# Side-chain chemistry at a nanobody interface with a Crp/Fnr family regulator

A binder to this site has to cover nonpolar surface while accommodating the charged groups around it, which are costly to strip of water. The target, a Crp/Fnr family transcriptional regulator from Flavobacteriaceae, presents helices, strands and loops in which aromatic and aliphatic side chains lie among both acids and bases.

Target sequence: MIKRSEKMQYEFDRLLDDLKNENEDAFNELLGIYKQGSCRKGETLIQIHKPCTNLYWITSGIVKQYQDREDGTRYTKWFVFEGDLLSSPHSFKFGDPSSEGAEALEDCEFMYMSRADGDALCEKYSCVNTFFKLLAELYFIEANARVFFMQAYSAKEKYDHIMKYNSHMLLRLPQKEIASFLGIRKETLSRIRKYS

Starting nanobody: QVQLVESGGGLVQPGGSLRLSCAASRSPFPLLFSGWYRQAPGKERESVASHANNGKTAYADSVKGRFTISRDNAKNTVYLQMNSLKPEDTAVYYCTTRFLFPLGESWGQGTQVTVSS

Modelled complex:
Amino acid sequence: MIKRSEKMQYEFDRLLDDLKNENEDAFNELLGIYKQGSCRKGETLIQIHKPCTNLYWITSGIVKQYQDREDGTRYTKWFVFEGDLLSSPHSFKFGDPSSEGAEALEDCEFMYMSRADGDALCEKYSCVNTFFKLLAELYFIEANARVFFMQAYSAKEKYDHIMKYNSHMLLRLPQKEIASFLGIRKETLSRIRKYS
Amino acid sequence: QVQLVESGGGLVQPGGSLRLSCAASRSPFPLLFSGWYRQAPGKERESVASHANNGKTAYADSVKGRFTISRDNAKNTVYLQMNSLKPEDTAVYYCTTRFLFPLGESWGQGTQVTVSS
Repeated sequence: MIKRSEKMQYEFDRLLDDLKNENEDAFNELLGIYKQGSCRKGETLIQIHKPCTNLYWITSGIVKQYQDREDGTRYTKWFVFEGDLLSSPHSFKFGDPSSEGAEALEDCEFMYMSRADGDALCEKYSCVNTFFKLLAELYFIEANARVFFMQAYSAKEKYDHIMKYNSHMLLRLPQKEIASFLGIRKETLSRIRKYS
Repeated sequence: QVQLVESGGGLVQPGGSLRLSCAASRSPFPLLFSGWYRQAPGKERESVASHANNGKTAYADSVKGRFTISRDNAKNTVYLQMNSLKPEDTAVYYCTTRFLFPLGESWGQGTQVTVSS
């Protein structure tokens, strides 16, 4: 959803190539621990109050990430599309019950890897450990940019950004989901779309 | 970085047809999601059509019934069939494709479509 800089894209592009060039056996074993999965629209990939010690990569569909307030009000955090990483980071790291949920908004297909399998491979190959360290650093930079986007942009500015870089959201998602993400009412969204 | 190459643009009379192609070169990974965007002079870029890996398609209201997006997975190529073209369809058309993390998203450089008599 946030446009990746050329420098960031270069670093991401080389991660897998660098691992493969350093140790092809480690590269092949890393690819071998990913599993395939699917779920139907409306099913959850990550359940609030249950541990989630998997990383997910969406290969088809859209997933909504959300959290609930103490009063039960549900807030949309983010949308995860094809190619994106999905995780509940605290639960993934510590095994604690997740404070976040993830629900499929379409029928979804995905790949996933357990923390345990990832840790075992990191112990076997120091280069796999380096790969995950570098991946985490780059992902942190992207997550930091996401915080600024969510906090500092007005609803109109967020909408304009979606139009410019992710306007497929406007074709795939119900207006209520887009409005919830923007933090506005559906009527306000309709007015923004009319005069954009 | 994966390169996307658009082709098939040009000048056409109102009511005519064009077929745009977008080929992903040097892609070691499958196309997960593809789309066509357009930008007319003095206007913001807008989504025209999208094609998800599961076969689902979506269209902007302004092109529904006239444009068809399709994909040839064996060739890693996305197509946009544009029929019943109108002067308001005049724009630079861009394709975009999402790949498995960490590769992300790529955009083509665009191809000009001009509809005029």

All structures and outcomes here are computed, so they forecast binding and do not measure it. Residues are numbered sequentially along each chain, without an antibody numbering scheme. Each round mutates the best design so far, the incumbent, and is compared with it.

## Round 1: F101W, P102S, L103F

Together, the CDR3 mutations F101W, P102S and L103F are predicted to be helpful, and all are carried forward. F101 originally lies against target F12, W57, L85, L135 and Y139. W101 keeps W57 but turns toward L16, L31, Y34 and M111, giving up a backbone hydrogen bond to G83. F103 occupies much of the vacated surface, contacting target F12, L15, L16, W57, F131 and L135, whereas L103 meets only Q9 and D13. It also takes over the backbone hydrogen bond to target R4 from P102, whose serine replacement makes little contact. The gain plausibly comes from spreading two aromatic rings across the nonpolar surface, although no mutation is isolated.

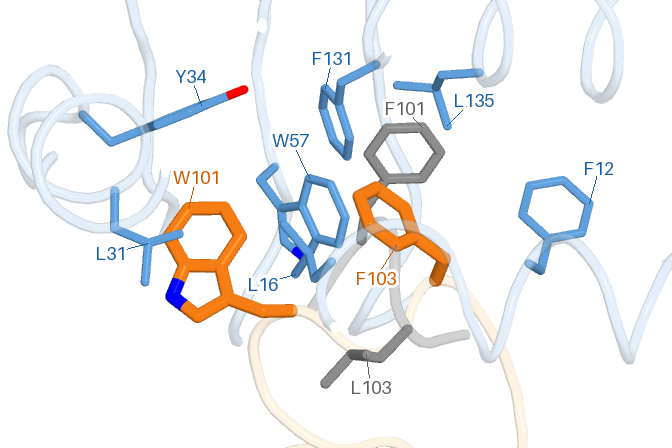
F101W and L103F near target F12, Y34 and W57, with the old binder laid onto the new pose, old side chains in gray, new ones in orange and target residues in blue. Throughout, dashed lines are the polar contacts of just the one model drawn; the text follows the consensus of the predictions, so the two can differ.

## Round 2: G104P

G104P in CDR3 gives a poorer predicted binder and is dropped. Glycine only grazes target R4, while proline rests against Q9 and D13. Elsewhere, binder F29 loses target L31, and binder E44 loses target K164. The loop may need glycine's small size or backbone freedom more than it needs additional contact.

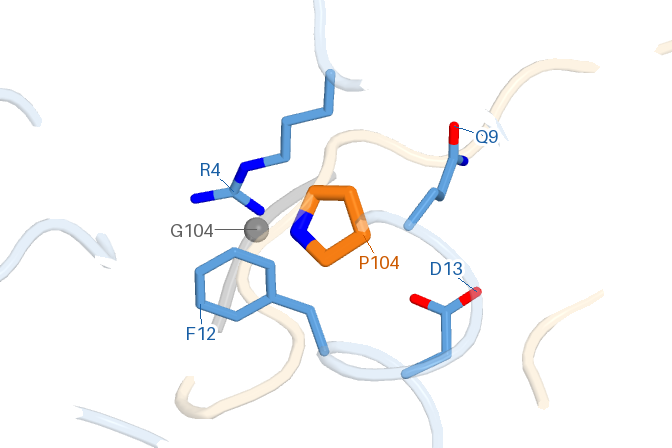
G104P beside target R4, Q9, F12 and D13.

## Round 3: N53T, K56H, G104Y

Combining N53T and K56H in CDR2 with G104Y is predicted to be harmful, so the incumbent stays. N53 hydrogen-bonds to the backbone of target T59 and lies against S60, but the shorter threonine scarcely reaches either. H56 gains contact with target E106, and Y104 with D13. These additions apparently fail to offset the lost hydrogen bond, the lost glycine, or both.

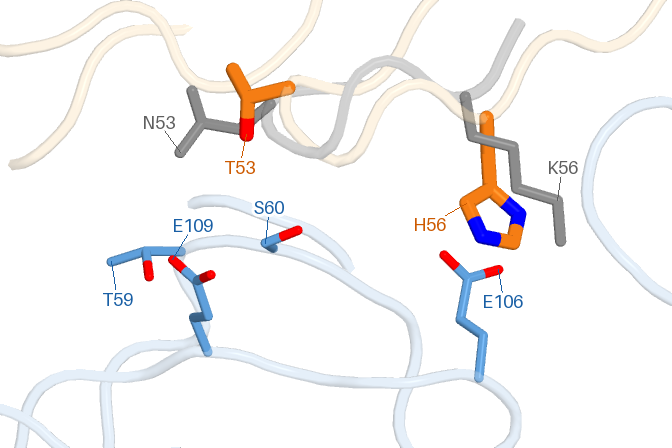
N53T and K56H with target T59, S60, E106 and E109.

## Round 4: L32R, Y59Q, G104L

The variant with L32R, Y59Q and G104L is a much poorer predicted binder and is discarded. It cannot be placed reliably on the target, so its contacts are unknown. In the incumbent, L32 in CDR1 sits against target T59 and E82, while binder Y59 and G104 are peripheral. Crowding by arginine is one possible cause, and removal of the glycine is another.

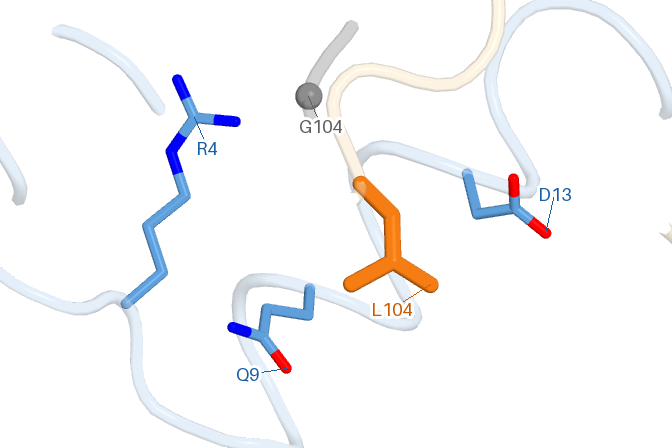
G104L near target R4, Q9 and D13.

## Round 5: R98N

On its own, R98N in CDR3 is predicted to be harmful, and arginine is retained. R98 forms a salt bridge with target D84 and a hydrogen bond to the backbone of E82. Short, neutral asparagine makes neither, and binder N53 also loses its bond to target T59. This acidic patch appears to reward both reach and positive charge.

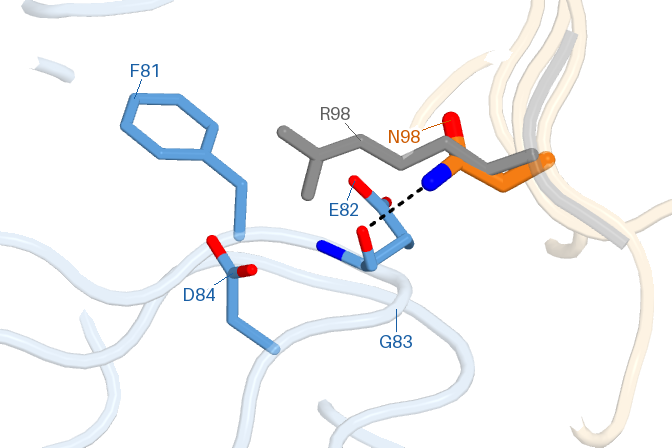
R98N with target F81, E82, G83 and D84.

## Round 6: F33Y, F103V

Pairing F33Y with F103V yields a far poorer predicted binder, and neither is kept. In CDR1, F33 contacts target E82 and R172, whereas Y33 meets H168. V103 preserves the backbone bond to target R4 and touches F12 and Y139, but loses L15, L16, W57, F131 and L135. Reduced nonpolar burial is a likely cost, even though binder F29 gains target L16 and F27.

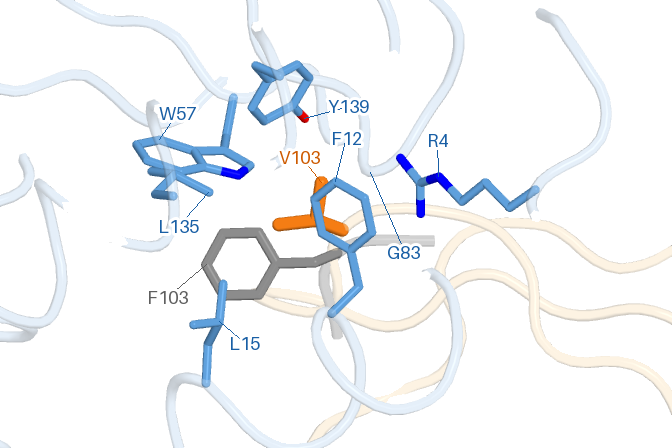
F103V among target R4, F12, W57, L135 and Y139.

## Round 7: L32S, F33K, N53R

L32S, F33K and N53R are jointly predicted to be very harmful, leaving the incumbent in place. No dependable bound structure emerges. The original residues together cover target T59, S60, E82 and R172, so the mutations probably disturb neighbouring CDR1 and CDR2 contacts at once. Their individual effects cannot be separated.

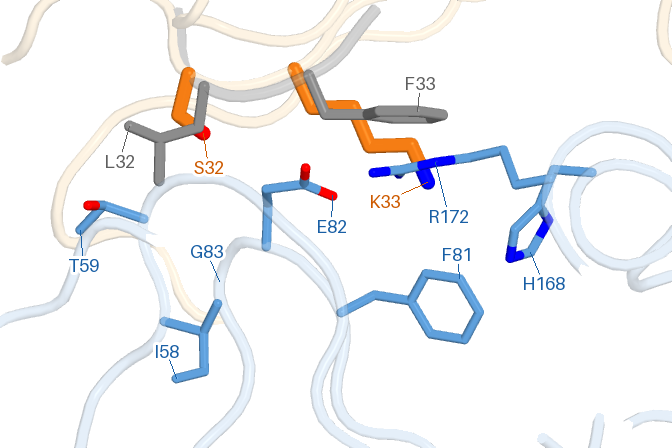
F33K and L32S near target T59, E82, H168 and R172.

## Round 8: L32F

The single mutation L32F is predicted to be very harmful and is rejected. Leucine fits against target T59 and E82, but with phenylalanine the binding geometry becomes uncertain. Since both residues are nonpolar, shape seems to matter here: a larger, rigid ring may not fit the space that accepts a branched aliphatic chain.

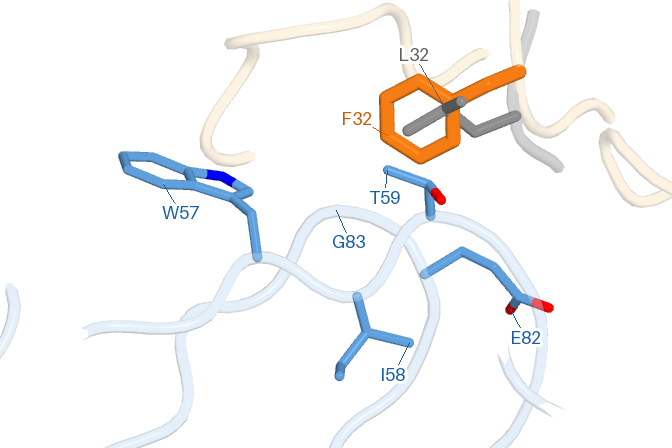
L32F beside target W57, T59, E82 and G83.

## Round 9: F29L, N53I, N54E

A much poorer predicted binder results from F29L, N53I and N54E, and the incumbent stands. Beforehand, F29 contacts target L31, N53 bonds to the T59 backbone, and the N54 backbone bonds to S60. The variant has no trustworthy placement. Isoleucine cannot make a side-chain hydrogen bond, and glutamate would bring negative charge near target E106, D107 and E109, so either could contribute.

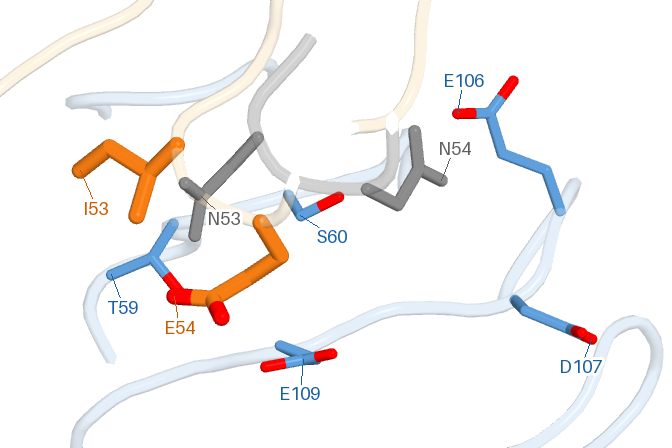
N54E and N53I with target T59, S60, E106, D107 and E109.

## Round 10: F29Y, S50V

F29Y in CDR1 and S50V in CDR2 make a better predicted binder, which becomes the incumbent. Valine settles against target R172, which serine hardly reaches, while binder F33 loses that contact and binder R98 gains target G83. Y29 only skims target F27 and L31, engaging L31 less than phenylalanine does. The contacts point toward valine as the useful change, but it is not tested alone.

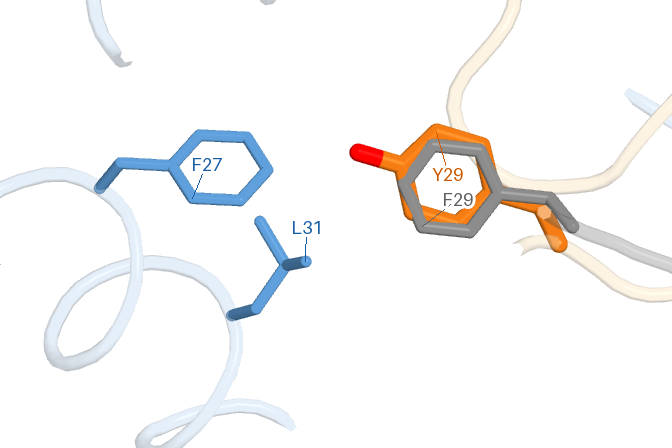
F29Y near target F27 and L31.

## Round 11: W101T, S102R

W101T with S102R is predicted to be harmful, and the pair is dropped. Tryptophan spans target L31, Y34 and W57, while threonine reaches only L16. R102 adds a salt bridge to target D17 and a hydrogen bond to the D13 backbone, but binder R98 now lies near the similarly charged target R4. The new polar interactions seem insufficient to replace a buried aromatic ring.

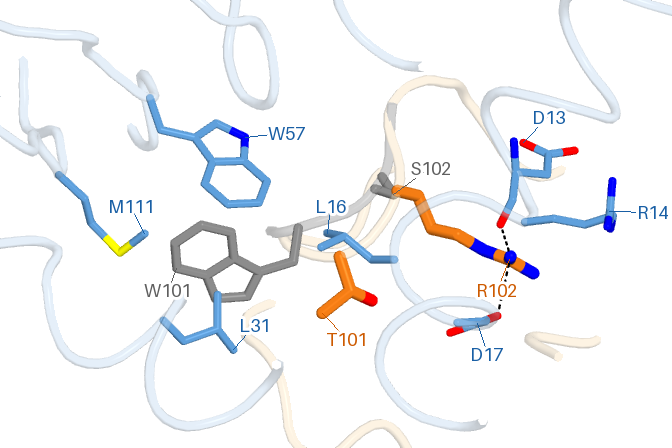
W101T and S102R with target D13, L16, D17, L31 and W57.

## Round 12: Y29H

With Y29H, the design is a poorer predicted binder, so tyrosine stays. Its light contact with target F27 and L31 gives way to a histidine with no persistent partner. The smaller, more polar ring may suit this nonpolar edge less well, though such faint contacts explain little.

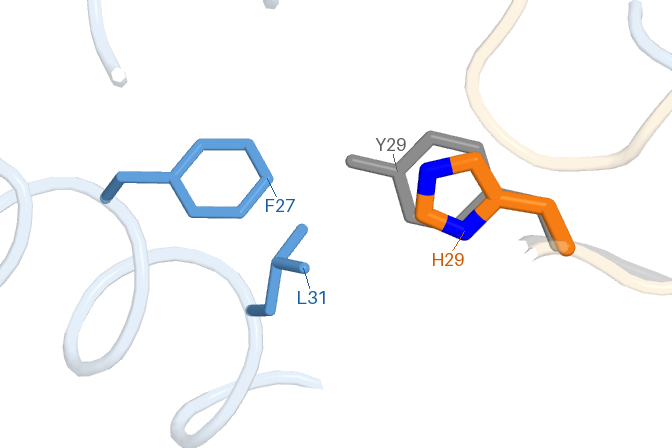
Y29H beside target F27 and L31.

## Round 13: Y29R, L100R, F103Y

The set Y29R, L100R and F103Y is predicted to be very harmful and is not adopted. R29 gains a salt bridge to target D17, but R100 loses leucine's contact with W57 and finds no substitute. Y103 hydrogen-bonds to target R4, Y139 and E142 while leaving L15, L16, W57 and L135. As in round 11, added polar bonds apparently do not repay lost nonpolar contact.

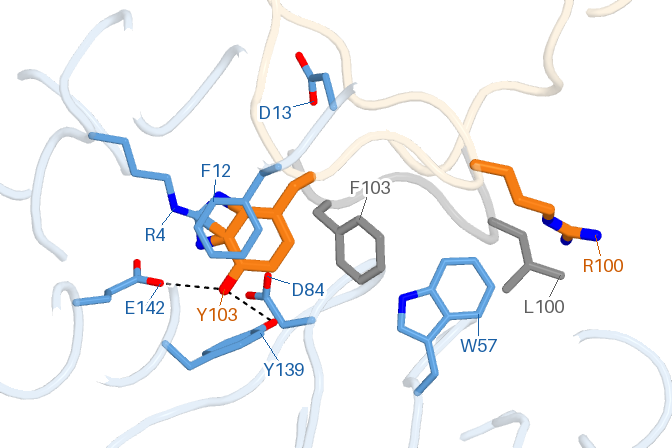
F103Y and L100R among target R4, F12, W57, Y139 and E142.

## Round 14: A58M, L100G, E105D

Introducing A58M, L100G and E105D produces a far poorer predicted binder, and the incumbent is unchanged. The modelled complex is too uncertain to interpret. Originally A58 contacts target L171, L100 contacts W57, and E105 brushes H168. Methionine may overfill the alanine position, while glycine removes a nonpolar side chain and could loosen CDR3.

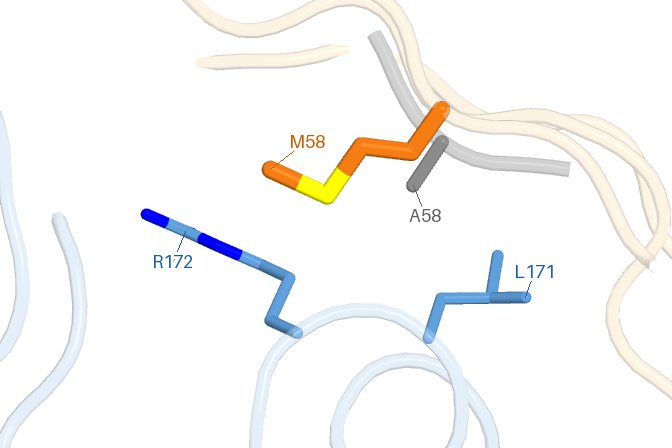
A58M near target L171 and R172.

## Round 15: Y29F, F103L

Restoring two starting residues through Y29F and F103L is predicted to be harmful, so neither is carried forward. F29 sits more firmly against target F27 and L31. L103 retains target F12, L15 and W57 but loses L16 and L135, consistent with a preference for the larger phenyl ring. Framework hydrogen bonds also shift: binder Y37 moves from target H168 to S167, and binder S47 loses its bond to S167.

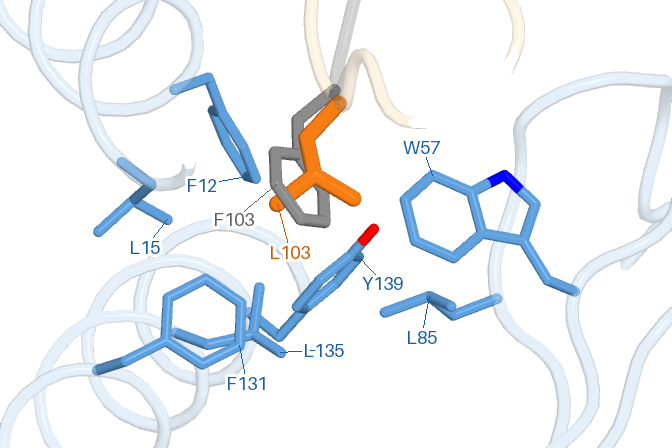
F103L with target F12, L15, W57 and L135.

## Round 16: N54Q, L100F, W101H

N54Q, L100F and W101H give a poorer predicted binder and are set aside. The hydrogen bond from position 54 moves from target E106 to E109. F100 extends from target W57 to Y34 and M111, but H101 touches only L16, relinquishing L31, Y34 and W57. A neighbouring ring seemingly cannot stand in for tryptophan, even with new hydrogen bonds from binder Y29 and K56.

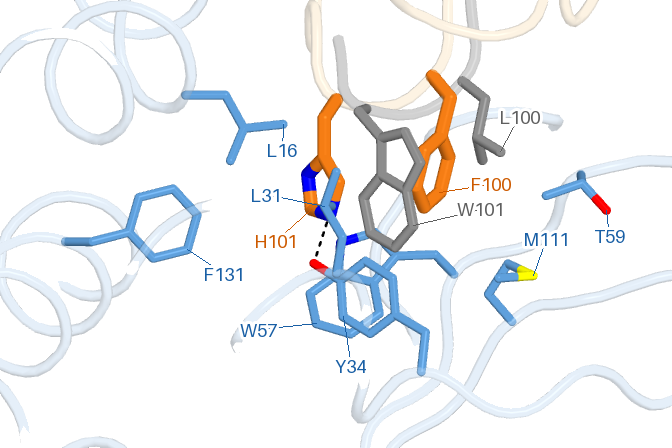
W101H and L100F among target L16, L31, Y34, W57 and M111.

## Round 17: F33R

F33R alone is predicted to be helpful and joins the incumbent. By this stage F33 has no lasting partner. Arginine forms a salt bridge with target E82, hydrogen-bonds to its backbone and lies against H168. These gains appear to outweigh its proximity to the positive target R172. CDR3 also adjusts: W101 gains target M111, L100 leaves W57, and F103 trades L15 and L16 for R4.

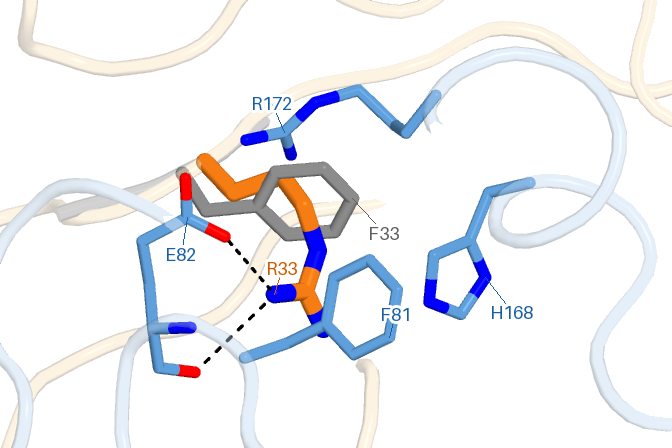
F33R with target F81, E82, H168 and R172.

## Round 18: L32R, L100S

L32R together with L100S is predicted to be very harmful, and both leucines are retained. L32 contacts target T59 and E82, and L100 now contacts M111; the variant has no reliable bound arrangement. Although positions 32 and 33 both adjoin target E82, a nearby acid apparently does not guarantee that arginine fits. The loss of L100 may share the blame.

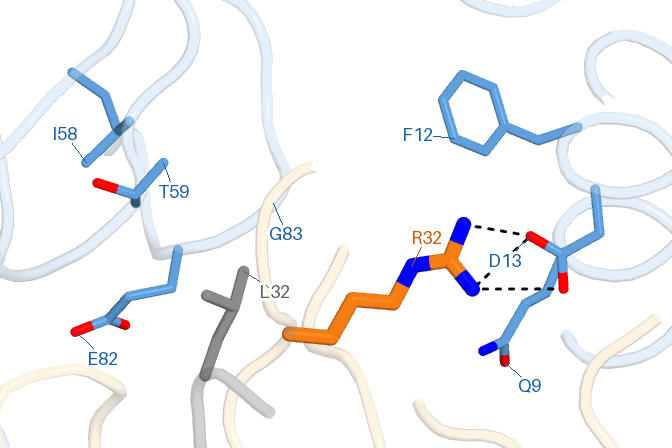
L32R near target I58, T59, E82 and G83.

## The final design: F29Y, F33R, S50V, F101W, P102S, L103F

The best design is the incumbent from round 17, which also carries the mutations of rounds 1 and 10. It is a far better predicted binder than the starting nanobody, and its interface is modelled with confidence.

Final sequence: QVQLVESGGGLVQPGGSLRLSCAASRSPYPLLRSGWYRQAPGKERESVAVHANNGKTAYADSVKGRFTISRDNAKNTVYLQMNSLKPEDTAVYYCTTRFLWSFGESWGQGTQVTVSS

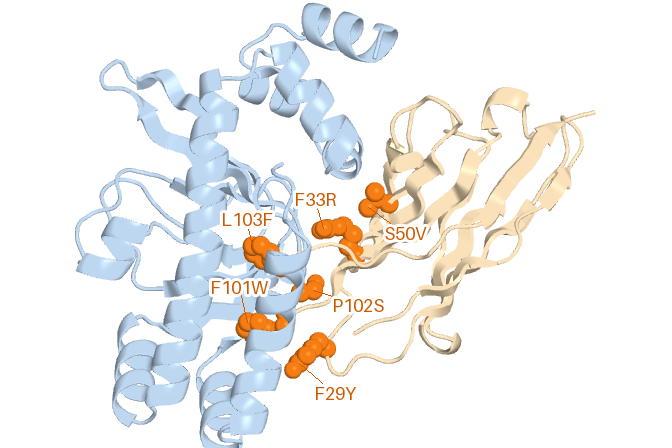
The whole final complex, with the target in pale blue, the binder in pale orange and side chains that differ from the start as orange spheres.

## What the target wants from a binder

The predictions favor large nonpolar side chains in CDR3. In the final complex, binder W101 covers target L16, Y34, W57 and M111, with binder L100 also on M111, while binder F103 lies against target M8, F12, L138 and Y139. At the acidic patch they favor long, positive side chains, with binder R33 paired to target E82 and binder R98 to target D84.

Around these anchors, the favored binder keeps leucine at 32 and a hydrogen-bonding asparagine at 53, facing target T59. Binder Y29 reaches target L16 and D17. The compact V50 and A58, with framework Y37 and S47, meet the target helix bearing S167, H168, L171 and R172.

The predictions argue against replacing binder L32, shortening R98, substituting G104, or shrinking the rings at 101 and 103, although the evidence for those rings comes from combined mutations. New polar bonds are favored where they put an idle position to use, as at 33, and disfavored where they cost the interface its large nonpolar side chains.